# A helical minibinder on a submandibular protease inhibitor

The surface covered by the binder combined a short strand, the face of a helix and several loops, with basic side chains scattered among hydrophobic ones. It belonged to the double-headed protease inhibitor of the carnivore submandibular gland, and the 70-residue binder lay across it with two helices. All structures here were predicted, and every verdict on binding was calculated from them, with nothing measured.

Target sequence: APPPVGDQAGGRKVDCFKYNTKGSAFACTRHERPVCGTDHRTYSNECMFCMLTQNKGFGVRILQDNECDIECTQYSDMCTMEYLPLCGSDGKNYSNKCLFCNAVMGSRGALFLAKHGQCQSP

Starting binder sequence: GGSMADMSPEDREALKLYDMLERIKDRLADAIQRADKEGDDKTKKKLVAIFFKLQKRSNKLYKRLEPYFQ

Predicted structure:
């Protein structure tokens, strides 16, 4: 998929103040309206996104208003050598999902998926 | 290298701890959402409390390490 349209960091900012996500007080209803954060994690709805990403030192934005195409849930010390390349927003090829997701987690919000497959060179 | 190459041993240890805490928080976020979907409000409340406790610690480390991150 093409890079998301948005600000310079990619994705859209969310006004989380409306969800009352301070501390342990939760107003999130149990409903499924999944969103994908720029951390490549799927959140059940925007309220859960806000609760779980508020107060992170780096900003997390909504990459898309649906489940993530590529879900990055856990860092792996031992990625396999399979070859199913992904193109990062940094213009680099990642040999597989495992390596891409490790890089996403290490980027602290700077890296997201530009497209499936190898990057096209100009 | 860059500013990462200039890290003191203490800052390198803080970075390892920060990365570990963020990985734990990610696992907690998944478990919180699973508990919410399953209607297990007792487990959800417990996990959220732990999550925010770790978030406070990881945010302090982030502020210390922020000059290295760009």
């Amino acid at each position: 998929a093409p890079p998301p349209v948005g600000d310079q960091a990619g994705g859209r900012k969310v006004d989380c103040f409306k969800y009352n996500t301070k501390g342990s007080a939760f107003a999130c209803t149990r409903h499924e309206r999944p969103v994908c954060g720029t951390d490549h994690r799927t959140y059940s709805n925007e309220c859960m996104f806000c609760m779980l990403t508020q107060n992170k030192g780096f900003g997390v934005r909504i990459l898309q208003d649906n489940e993530c195409d590529i879900e990055c849930t856990q860092y792996s010390d031992m990625c396999t050598m399979e070859y199913l390349p992904l193109c990062g927003s940094d213009g680099k090829n990642y040999s597989n999902k495992c390596l891409f997701c490790n890089a996403v987690m290490g980027s602290r919000g700077a890296l997201f998926l530009a497209k499936h497959g190898q990057c096209q060179s100009p | 290298g860059g500013s990462m190459a200039d890290m003191s041993p203490e800052d390198r240890e803080a970075l390892k701890l920060y990365d570990m805490l963020e990985r734990i928080k990610d696992r907690l976020a998944d478990a919180i959402q699973r508990a919410d979907k399953e209607g297990d409000d007792k487990t959800k409340k417990k996990l959220v409390a732990i999550f925010f406790k770790l978030q406070k610690r990881s945010n302090k480390l982030y502020k210390r390490l922020e000059p290295y991150f760009q």

Each design made three replacements in the working design, the best binder up to that point, and was compared with it. Replacements always refer to the binder.

## The two helices and the target's loops

Design 1 changed E to L at position 22, D to S at 36 and Y to F at 62, and was computed to be unfavorable. Binder F62 still rested against target G57 and F58, and position 22 remained peripheral. Serine, however, gave up the salt bridge and backbone hydrogen bond between D36 and target R30, a plausible cost. The starting binder remained the working design.

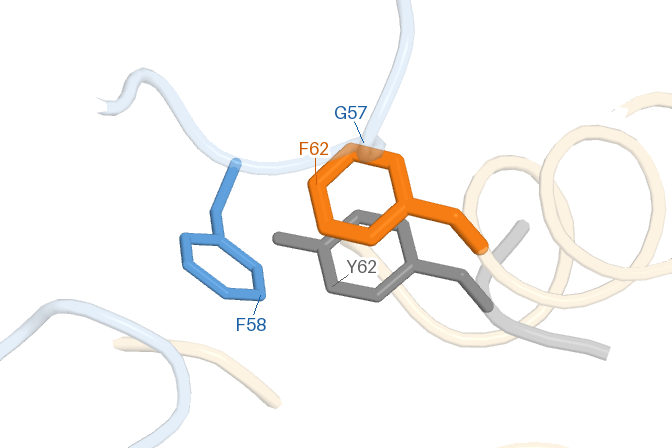
Y to F at position 62 beside target G57 and F58, with the old side chain gray, the new one orange and target residues blue. Throughout, dashed lines are the polar contacts of just the one model drawn; the discussion ignores those that don't recur across predictions.

Replacing R with D at position 23, K with Y at 25 and F with A at 69 was computed to be strongly unfavorable. Binder R23 had leaned on target Y75 and F69 on target R108, while K25 only grazed the surface. Shortening both contacting side chains may have removed support, but design 2 had no reliable placement to inspect.

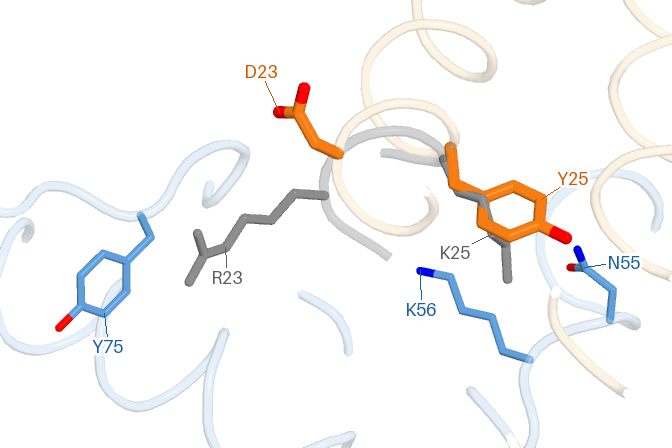
K to Y at position 25 and R to D at 23, with target N55, K56 and Y75.

Design 3, with R to Y at position 27, D to I at 36 and G to D at 39, was also computed to be highly unfavorable. Positions 27 and 39 made little or no contact before or after. Binder I36 lay against target M48, but this hydrophobic contact apparently did not repay the lost charge pairing with target R30.

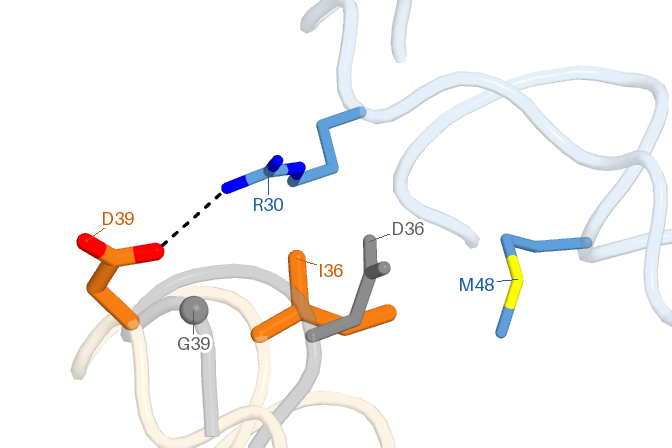
D to I at position 36 and G to D at 39, with target R30 and M48.

## The target's strand and neighboring helix

In design 4, L to F at position 15, Q to K at 33 and V to L at 48 were computed to be very unfavorable, and no dependable complex emerged. Positions 15 and 48 had been marginal. Binder Q33, by contrast, had hydrogen-bonded to the backbone of target T42 and S44 and to the S44 side chain, while fitting against Y43 and L52. An amide both donates and accepts hydrogen bonds, which lysine cannot do.

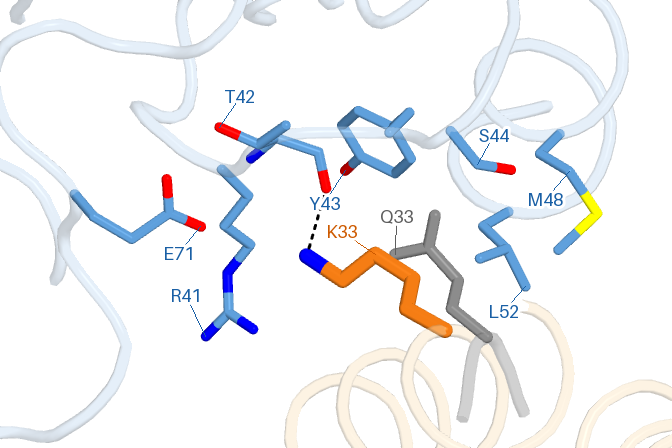
Q to K at position 33, with target T42, Y43, S44 and L52.

Y to E at position 18, F to M at 51 and Q to E at 55 made design 5 much less favorable in the computation. The original side chains had rested on target R108, L52 and N55, respectively. Losing two aromatic rings could have thinned the packing, although the binder's position was too uncertain to tell.

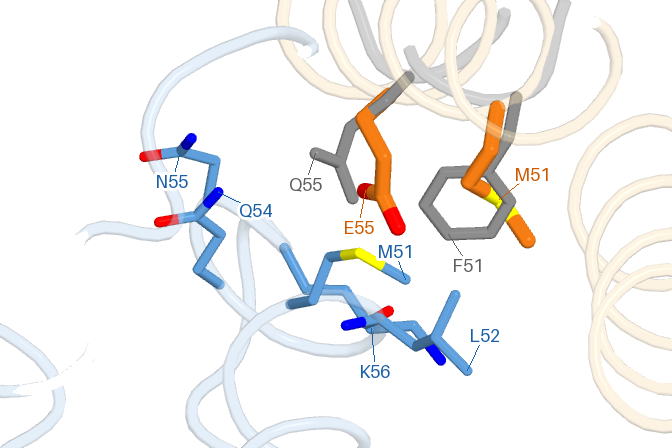
Q to E at position 55 and F to M at 51, laid onto the earlier pose near target L52 and N55.

Design 6 combined M to D at position 4, K to Y at 25 and R to L at 27, and was computed to be markedly unfavorable. Position 4 lost a faint contact with target R108, while binder Y25 and L27 merely brushed target N55 and Q74. Binder V48 even gained packing on target M51, so the contacts did not explain the drop.

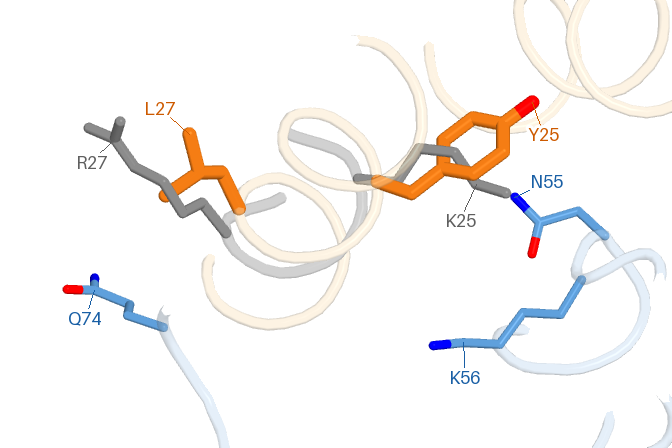
K to Y at position 25 and R to L at 27, with target N55, K56 and Q74.

An unfavorable result was computed for design 7: R to I at position 23, D to N at 36 and F to N at 52. Binder N36 hydrogen-bonded to the backbone of target T29 and met M48, but lacked the charge to pair with R30. Positions 23 and 52 lost their hold on target Y75 and M51, and binder D26 its salt bridge to target K56, so the cost may have been shared.

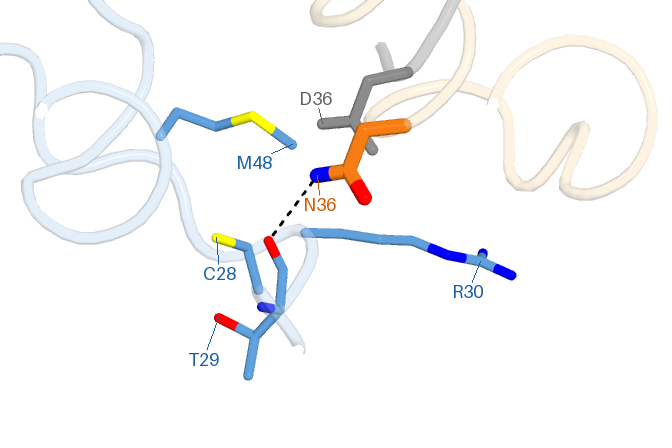
D to N at position 36, with target T29, R30 and M48.

Design 8 changed Q to K at positions 33 and 55 and D to K at 36. It was computed to be strongly unfavorable and could not be placed with confidence. Besides removing the Q33 amide, it put positive charges where the binder had faced target R30 and N55, the latter next to K56, so repulsion was a likely contributor.

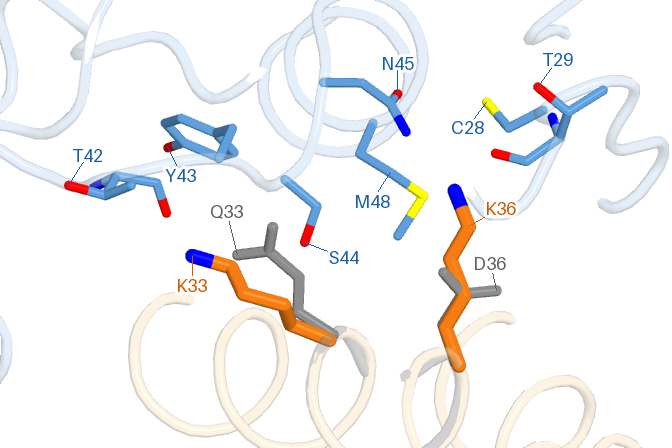
Q to K at position 33 and D to K at 36, laid onto the earlier pose near target T29, T42 and S44.

With I to W at position 32, D to E at 36 and F to Y at 69, design 9 was computed to be far less favorable. The binder adopted a different pose, with W32 on target M81, Y69 against target M105, G106 and R108, and E36 without a steady partner. Tryptophan may have been too bulky for the original site beside target M48, M51 and L52.

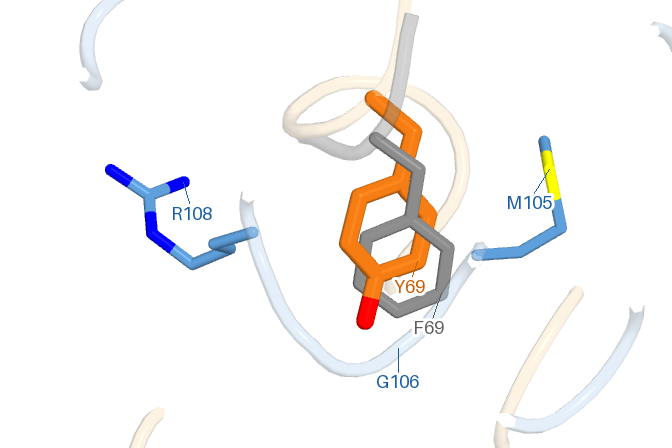
F to Y at position 69 near target M105, G106 and R108, with the old binder laid onto the new pose.

Design 10 carried K to F at position 25, R to I at 27 and N to D at 59, a set computed to be very unfavorable. None of the new residues held a stable contact. Binder N59 had hydrogen-bonded to the backbone of target N55, and aspartate could not take over if that bond required a donor.

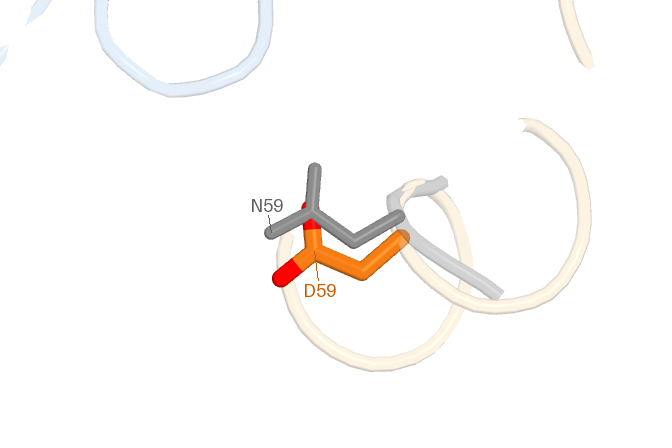
N to D at position 59, with the old binder laid onto the new pose and no target residue close enough to draw.

E to D at position 22, R to E at 27 and Q to I at 33 were computed to be highly unfavorable in design 11, which had no trustworthy pose. The first two positions had contributed little contact. Isoleucine could not reproduce the side-chain hydrogen bonds of binder Q33, making it the likeliest cause. The starting binder was still the working design.

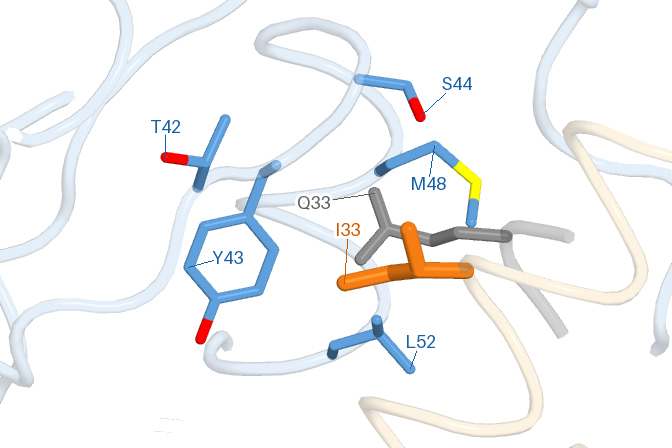
Q to I at position 33, with target T42, Y43, S44, M48 and L52.

## The surface from target R41 to Y75

Design 12 changed D to F at position 19, R to N at 23 and D to N at 26, and was computed to be favorable. Binder F19 traded a salt bridge with target R108 for packing on Y75, M105 and G106. Binder N23, whose predecessor had leaned on target Y75, hydrogen-bonded to that residue's backbone and lay against Q74. Binder N26 lost the salt bridge to target K56, kept its contacts with R41 and added a hydrogen bond to the T73 backbone.

A ring on a hydrophobic patch and two short amides along exposed backbone seemed to outweigh two salt bridges, though no single replacement could be credited. This became the working design.

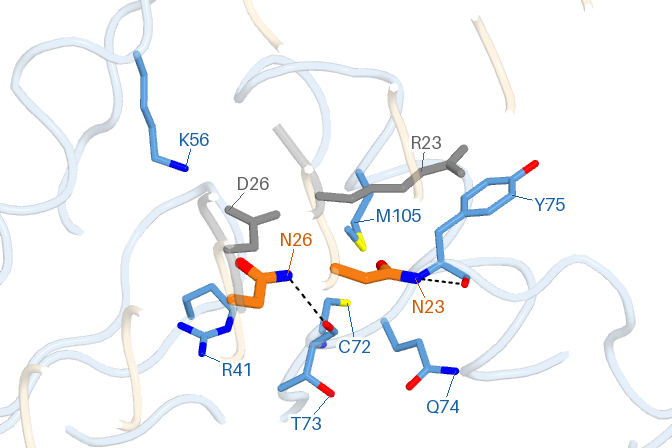
D to N at position 26 and R to N at 23, with target R41, K56, T73, Q74 and Y75.

A to E at position 29, F to Y at 51 and F to M at 69 were together computed to be favorable in design 13. Where alanine had hardly reached the target, binder E29 bridged target R41 and K56 and lay along L52, plausibly restoring the charge pairing given up at position 26. Binder Y51 kept the ring contact with target L52 and added a hydrogen bond to its backbone, while M69 met target G106 as phenylalanine had. All three were carried into the new working design.

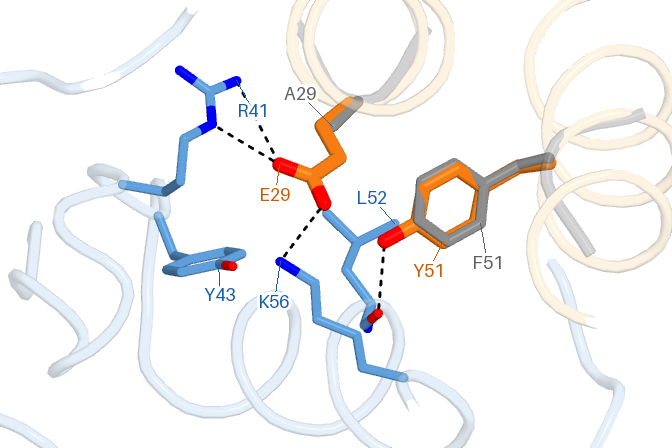
A to E at position 29 and F to Y at 51, with target R41, Y43, L52 and K56.

Design 14 introduced E to Y at position 22, E to A at 29 and Q to L at 55, and the computed effect was unfavorable. Binder Y22 gained packing on target M105, but A29 forfeited both salt bridges, and L55 lost the glutamine's hydrogen bond to the backbone of target L52. Binder Y18, N26 and Q33 each lost a hydrogen bond too, suggesting a wider loosening.

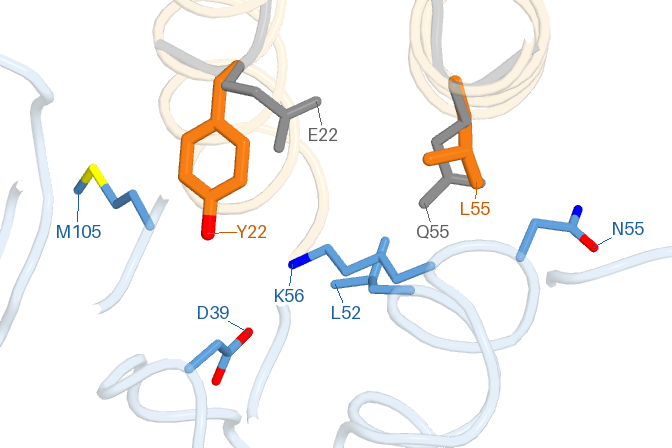
Q to L at position 55 and E to Y at 22, with target L52, N55, K56 and M105.

F to A at position 19, D to E at 30 and K to L at 45 were computed to be unfavorable in design 15. Binder E30 preserved the salt bridge to target R41, while L45 lost contact with target A25. Binder A19 only skimmed target Y75, and leaving that hydrophobic patch uncovered was probably the larger cost.

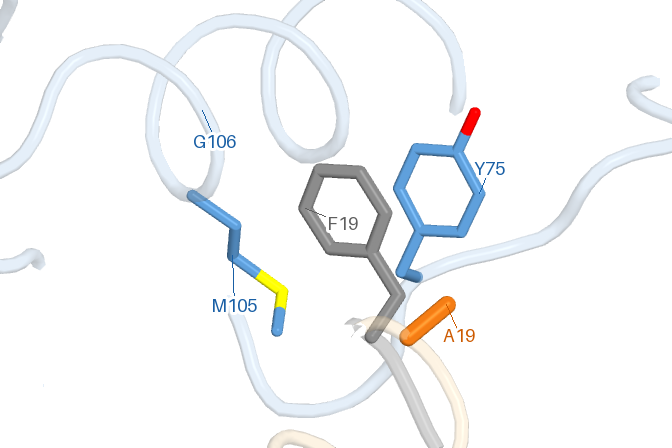
F to A at position 19, with target Y75, M105 and G106.

## Around target L52

Design 16, with Y to I at position 51, F to M at 52 and Y to Q at 62, was computed to be strongly unfavorable. In the working design, Y51 had engaged target L52, Y62 had rested on target R108, and F52 had made only light contact. Removing three rings may have weakened helix 2 or its fit, but no credible pose showed how.

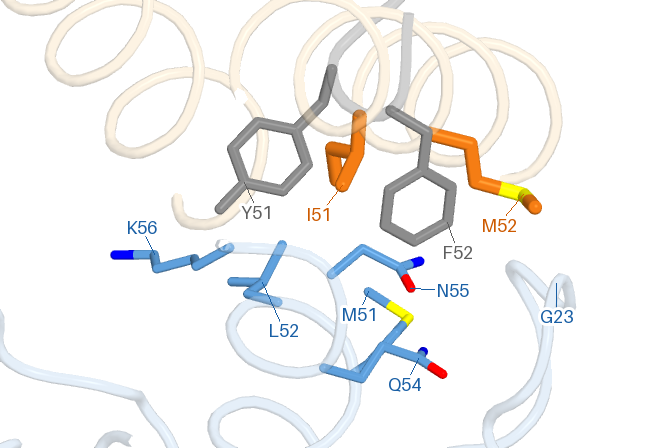
F to M at position 52 and Y to I at 51, laid onto the earlier pose near target M51, L52 and N55.

For design 17, Y to L at position 18, F to L at 19 and Q to R at 33 were computed to be unfavorable. Binder L19 still covered target Y75 and M105, but L18 lost a hydrogen bond to target R108. Binder R33 exchanged the glutamine's hydrogen bonds for salt bridges to target E32 and E67, while binder E29 and I32 slipped off target L52. The new charge pairs may explain why a pose survived here, unlike with lysine or isoleucine at 33.

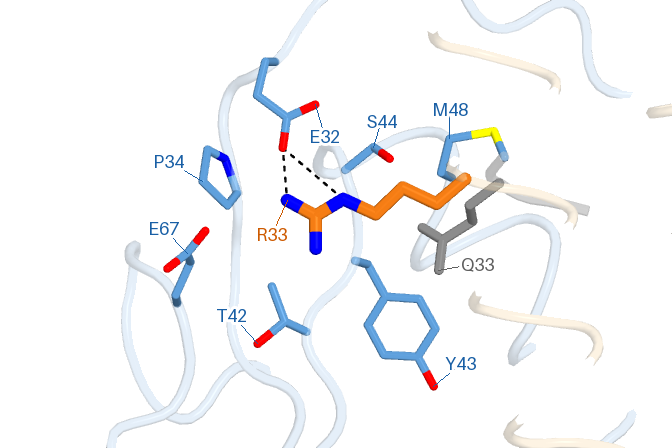
Q to R at position 33, with target E32, T42, S44 and E67.

Design 18 changed N to E at position 26, I to M at 32 and G to R at 39. It was computed to be very unfavorable, with no convincing placement. Glutamate was longer than the asparagine fitted between target R41 and T73, methionine altered the packing on target L52, and arginine brought a like charge near target R30. Any of these could have contributed.

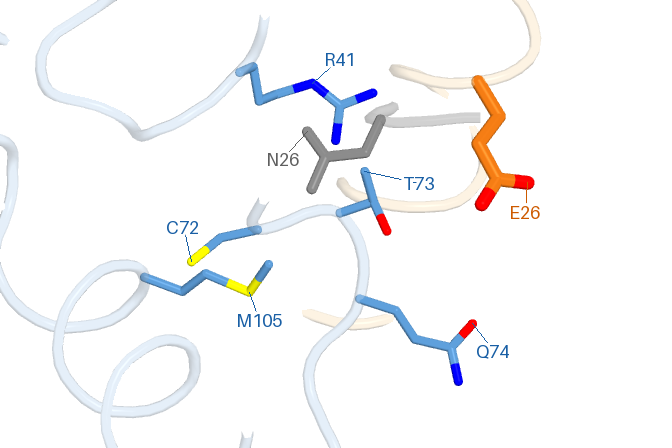
N to E at position 26, with target R41, C72, T73 and Q74.

## The interface as a whole

Design 13 was the best overall. With F19, N23, N26, E29, Y51 and M69, it had a confidently modelled interface and was predicted to bind far better than the starting binder.

Final binder sequence: GGSMADMSPEDREALKLYFMLENIKNRLEDAIQRADKEGDDKTKKKLVAIYFKLQKRSNKLYKRLEPYMQ

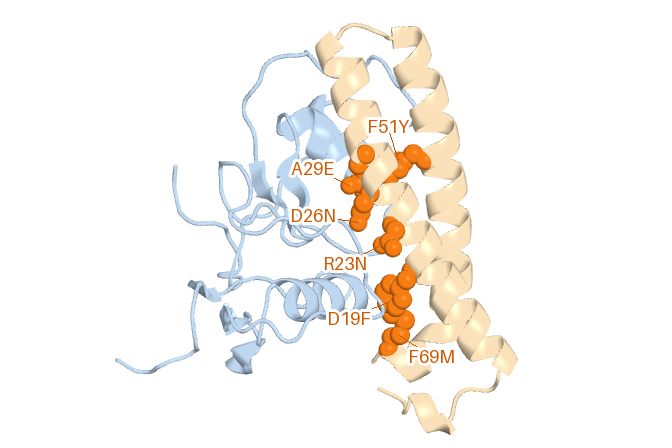
The final complex, with the target pale blue, the binder pale orange and side chains that differ from the start as orange spheres.

Because replacements came in threes, the preferences at single positions remained inferences. On helix 1, the predictions favored a large hydrophobic side chain at 19 over target Y75 and M105, short amides at 23 and 26 along the target's T73 to Y75 backbone, and glutamine at 33 against target T42 to S44. They favored acids at 29 and 30 for target R41, with 29 also reaching K56, and aspartate at 36 and 41 near target R30. Target L52 was best served by binder I32, Y51 and Q55, its neighbor N55 by binder N59, and target R108 by binder Y18 and Y62.

The predictions argued against replacing binder Q33 or D36, adding positive charge opposite the target's basic residues, enlarging position 32, and stripping rings or hydrogen-bond donors from the contact face. Hydrophobic side chains at the peripheral positions 22, 25 and 27 appeared only in designs computed to be unfavorable.